The target, a response regulatory domain-containing protein from Nostocales: MTKQVNAQHTHSSFLPDISSRRILLVEDEPDITELLILLLEAEGAEVITFHDAETALAQIESLSPDILLCNVKLPHHDGHWLVKQLRLHSCSFLQHLPAIAITSYTRDFPMSLALNAGFDRCLSKIENLDELVSEIFELLADAP

The starting design, a 64-residue minibinder: MRRRVTRARFRRAVRSLRRLLRRYGFDEDFYEYRLEHWEESDDEEDLESLIKTFAAVLEARRAQ

The site centred on a target helix with a hydrophobic strip, formed by I32, L35, L38, L39 and A42, bordered by acidic residues. Binder helix 3 laid L47, I51, F54 and L58 along the strip, while helix 1 ran alongside. Around the edge, binder R3, R23 and R61 formed salt bridges with target E43, D31 and E29, respectively.

None of these binders was made or tested; all structures and binding effects are predictions. Each trial was compared with the baseline, the best design up to that point.

## Trial 1: F54Y

F54Y, in binder helix 3, was predicted to strengthen binding and entered the baseline. Phenylalanine had rested on target L35; tyrosine kept that contact and also reached D31 and E34. A ring tipped with a hydroxyl plausibly suited this boundary between hydrophobic and acidic surface.

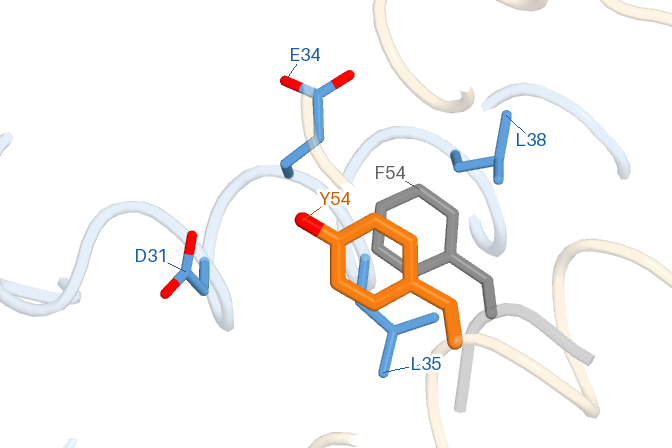
F54Y, with the old side chain in gray, the new one in orange, and target D31, E34, L35 and L38 in blue. Only one of the repeated predictions is pictured each time, with dashes for its possible hydrogen bonds; only those that persist from model to model count as bonds in the text.

## Trial 2: K52R

The helix 3 replacement K52R was predicted to be neutral and was not kept. Lysine had no stable partner, whereas arginine formed a salt bridge with target D130. Binder helix 1 also gained polar contacts, but V5 lost target L38, E41 and A42, so gains and losses may have cancelled.

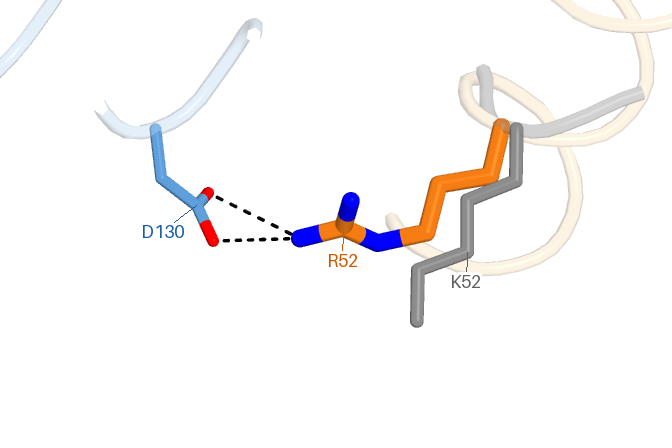
K52R beside target D130.

## Trial 3: A13N

A13N, in helix 1, was predicted to weaken binding greatly and was discarded. Alanine had sat against target L38, and the variant could not be placed reliably on the target. The larger, polar asparagine probably fitted poorly where a methyl group had met a leucine.

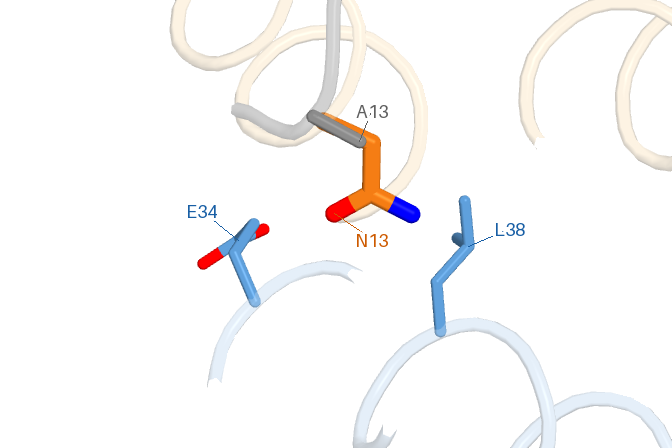
A13N laid onto the earlier design's pose, with target E34 and L38.

## Trial 4: L20I

Predicted binding was essentially unchanged by L20I in helix 1, so leucine stayed. It had only grazed target D31, and isoleucine made fuller contact. Bringing hydrocarbon closer to an aspartate apparently offered little.

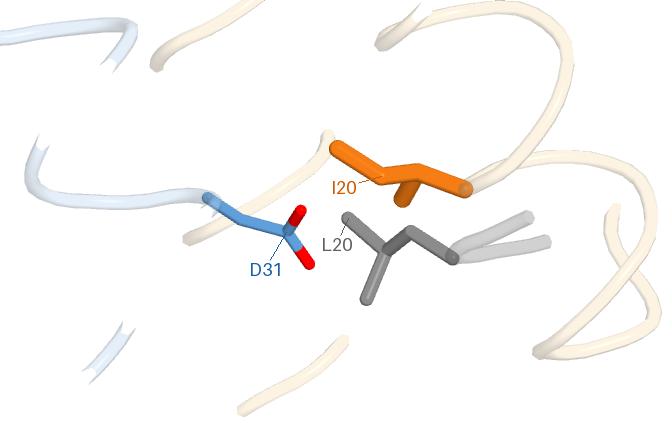
L20I next to target D31.

## Trial 5: S16F

S16F, also in helix 1, was predicted to diminish binding and was dropped. Serine had lightly touched target D31 and E34. Phenylalanine lay against P30 and E34, while binder V5 and R9 lost contacts. A bulky nonpolar ring may have been a poor match for this acidic edge.

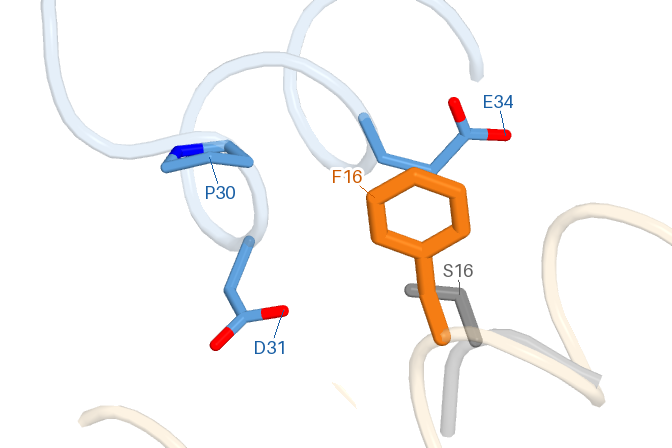
S16F with target P30, D31 and E34.

## Trial 6: I51M

In helix 3, I51M was predicted to be strongly deleterious, and the baseline stood. Isoleucine had contacted target L38 and L39; methionine met L35 and L38 instead. Both side chains are hydrophobic, which suggested that shape mattered, perhaps through the lost L39 contact or the cost of ordering a flexible chain.

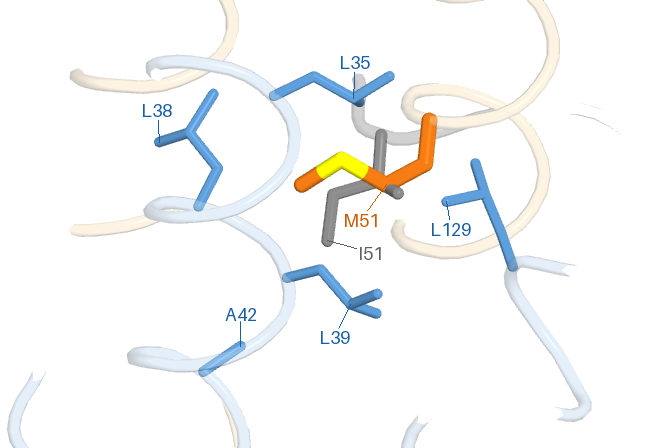
I51M among target L35, L38, L39, A42 and L129.

## Trial 7: R4H and I51K

Together, R4H in the N-terminal loop and I51K in helix 3 were predicted to weaken binding sharply; neither was kept. Binder position 4 remained marginal to the interface. K51 retained target L39 but lost L38, and binder E48 came near the like-charged target D130. Placing a charge on the hydrophobic strip seemed the likelier cause, although neither replacement was tried alone.

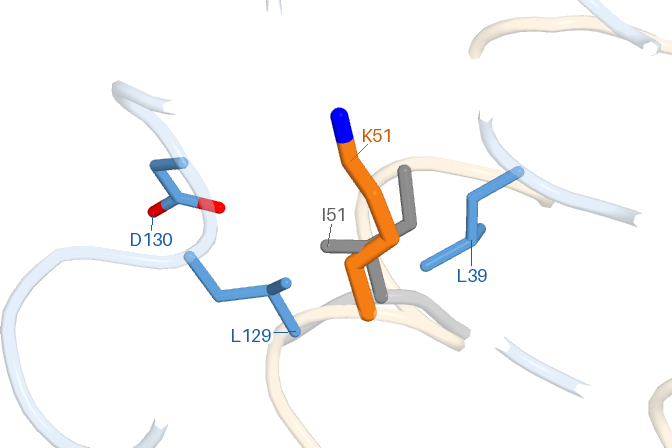
I51K with target L39, L129 and D130, the old binder laid onto the new pose.

## Trial 8: R9Y

R9Y, in helix 1, was predicted to be deleterious and was set aside. Arginine had touched target I37 and formed a salt bridge with E41. Tyrosine instead leaned on L38 and A42 and hydrogen-bonded to the L38 backbone. Even with a new bridge from binder R12 to target E41, this apparently did not make up for the arginine.

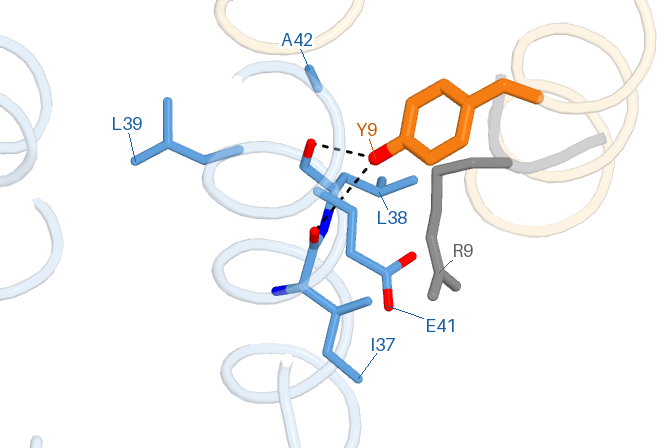
R9Y with target I37, L38, E41 and A42, the old binder laid onto the new pose.

## Trial 9: L47F

L47F, in helix 3, was predicted to boost binding and joined F54Y in the baseline. Phenylalanine covered target L38 and A42, as leucine had, but the binder shifted. Its R9 gained contacts with target E41 and A42, including a hydrogen bond to the E41 backbone, while V5 lost its hold. The benefit could have come from the broader ring, the new seating, or both.

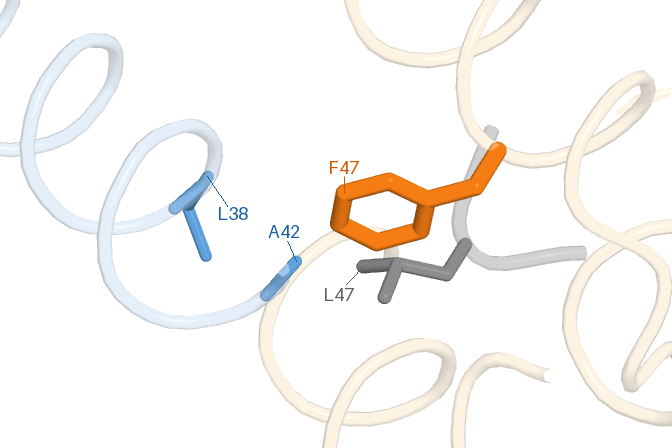
L47F against target L38 and A42.

## Trial 10: L20Y

With L20Y in helix 1, binding was predicted to weaken greatly, so leucine remained. Both residues contacted target D31, but binder Y24 lost its hydrogen bond to that aspartate, and binder R61 lost its bridge to target E29. The ring may have disturbed a polar network that tolerated the smaller isoleucine.

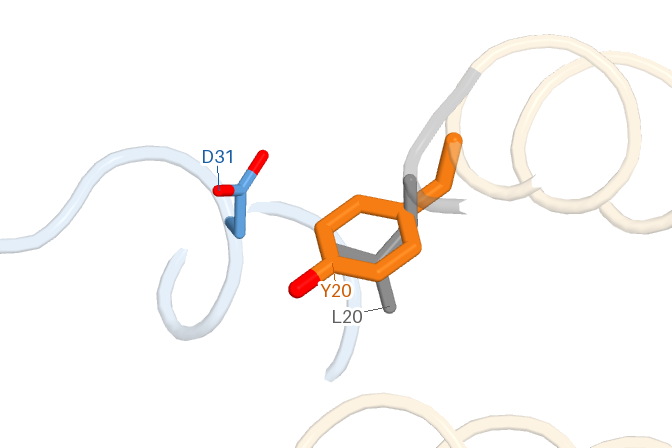
L20Y beside target D31.

## Trial 11: R23K and I51L

R23K in helix 1 and I51L in helix 3 were jointly predicted to be beneficial, and both were carried forward. Lysine preserved the salt bridge with target D31. In the baseline, I51 had touched target L35 and L38; leucine reached L39 as well, although binder Y54 and L58 gave up some contact. Better coverage of the strip was a plausible explanation, but the two replacements were not separated.

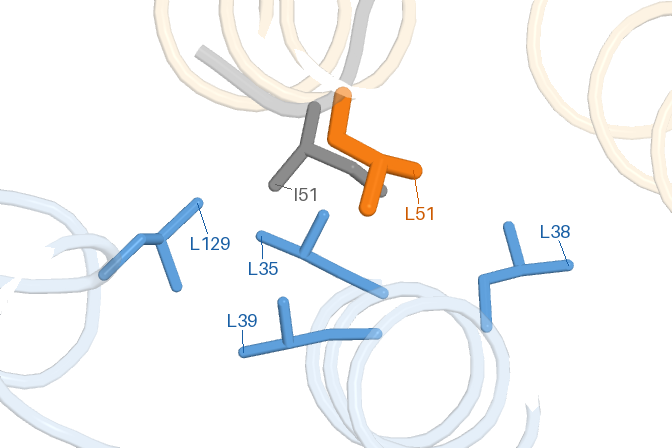
I51L among target L35, L38, L39 and L129.

## Trial 12: L51F

L51F was predicted to diminish binding severely and was not adopted. Phenylalanine kept target L35 and L39 but exchanged L38 for L129. Binder R9 lost its bridge to target E41, and Y54 its hydrogen bond to the target D31 backbone. The ring was probably too bulky to fit without unsettling other parts of the interface.

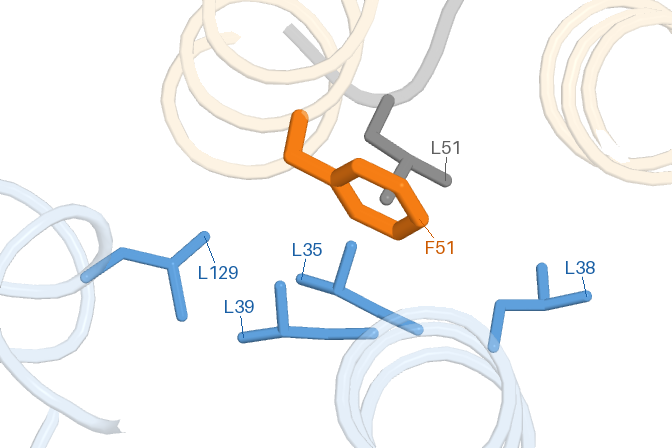
L51F with target L35, L38, L39 and L129.

## Trial 13: L51D

At the same position, L51D was predicted to be highly deleterious, leaving the baseline unchanged. Aspartate abandoned target L35, L38 and L39 and lay against L129, near the negatively charged D130, as the binder shifted. Lost hydrophobic contact and charge repulsion likely both contributed.

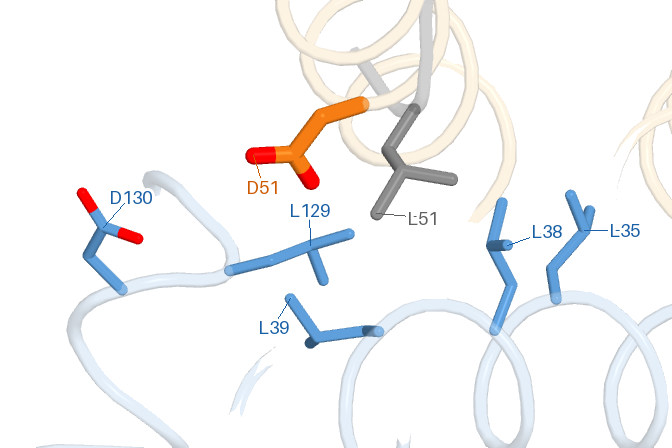
L51D with target L35, L38, L39, L129 and D130.

## Trial 14: F47W

The predicted effect of F47W in helix 3 was neutral, and phenylalanine was retained. Tryptophan rested on the same target residues, L38 and A42. This position seemed to have room for a larger ring without gaining from it.

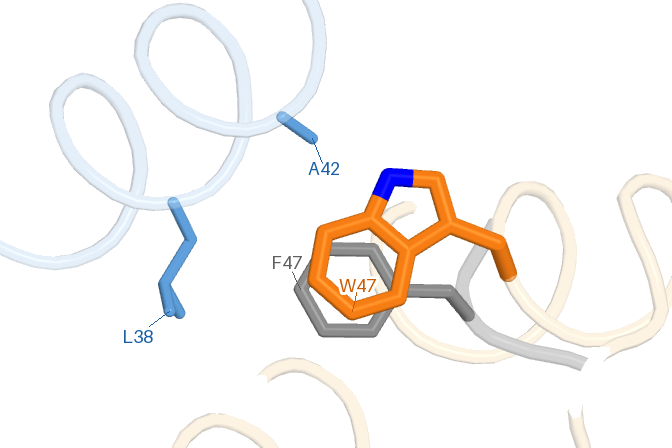
F47W against target L38 and A42.

## Trial 15: S16F and A55M

Combining S16F in helix 1 with A55M in helix 3 was predicted to weaken binding greatly, and both were dropped. F16 touched target E34 and L38 but lacked serine's hydrogen bond to E34, and binder R12 lost its bridge to that glutamate. A55 had only brushed target L35, I126 and L129, whereas methionine pressed on L35, K125 and I126. S16F alone had been unfavorable on an earlier baseline, so the share due to A55M remained uncertain.

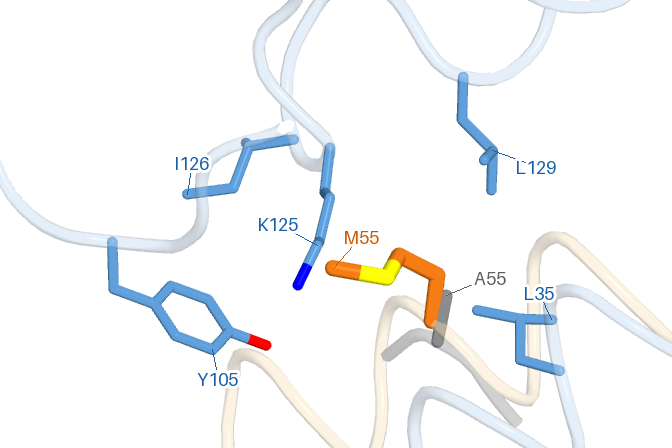
A55M with target L35, Y105, K125, I126 and L129.

## Trial 16: E59G and R62A

E59G and R62A, near the end of helix 3, were together predicted to diminish binding sharply and were not kept. Glycine removed a charge close to target E127, but also the contact with I126. Binder position 62 traded a faint contact with target S104 for one with Y105. The binder moved, and its R9 lost contacts with target E41 and A42. Glycine may have loosened the helix, though neither replacement was isolated.

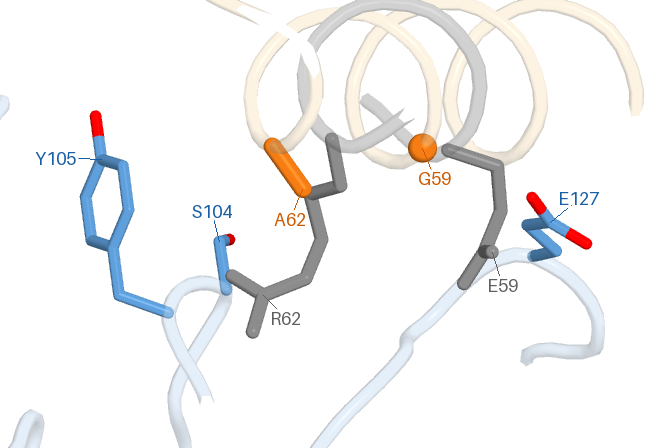
E59G and R62A with target S104, Y105 and E127, the old binder laid onto the new pose.

## The final design and what the target favored

The best design came from trial 11 and carried R23K, L47F, I51L and F54Y: MRRRVTRARFRRAVRSLRRLLRKYGFDEDFYEYRLEHWEESDDEEDFESLLKTYAAVLEARRAQ

It was predicted to bind far better than the starting design, and its interface was modelled with confidence.

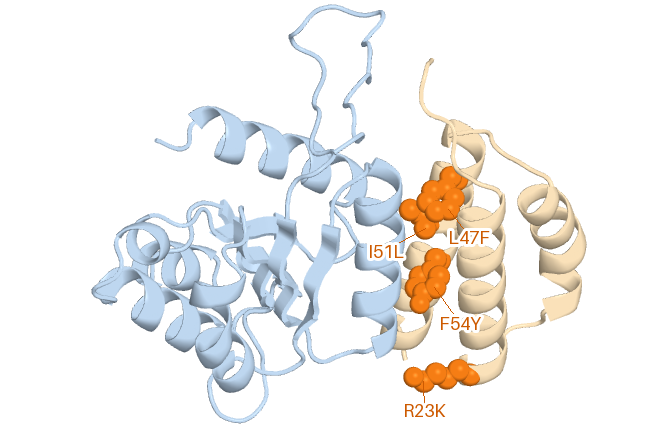
The final complex, with the target in pale blue, the binder in pale orange, and side chains that differ from the start as orange spheres.

The predictions favored a closely fitted hydrophobic face on binder helix 3. That meant an aromatic ring at 47 over target L38 and A42, a branched aliphatic residue such as leucine at 51 among target L35, L38 and L39, and tyrosine at 54, touching target L35 while hydrogen-bonding to the D31 backbone.

On helix 1, they favored small residues at 13 and 16, leucine or isoleucine at 20, and positive charges facing the acidic border: arginine at 9 for target E41, and lysine or arginine at 23 for target D31. They disfavored methionine, phenylalanine or charge at 51, asparagine at 13, the aromatic rings tried at 9, 16 and 20, and trimming E59 and R62 together.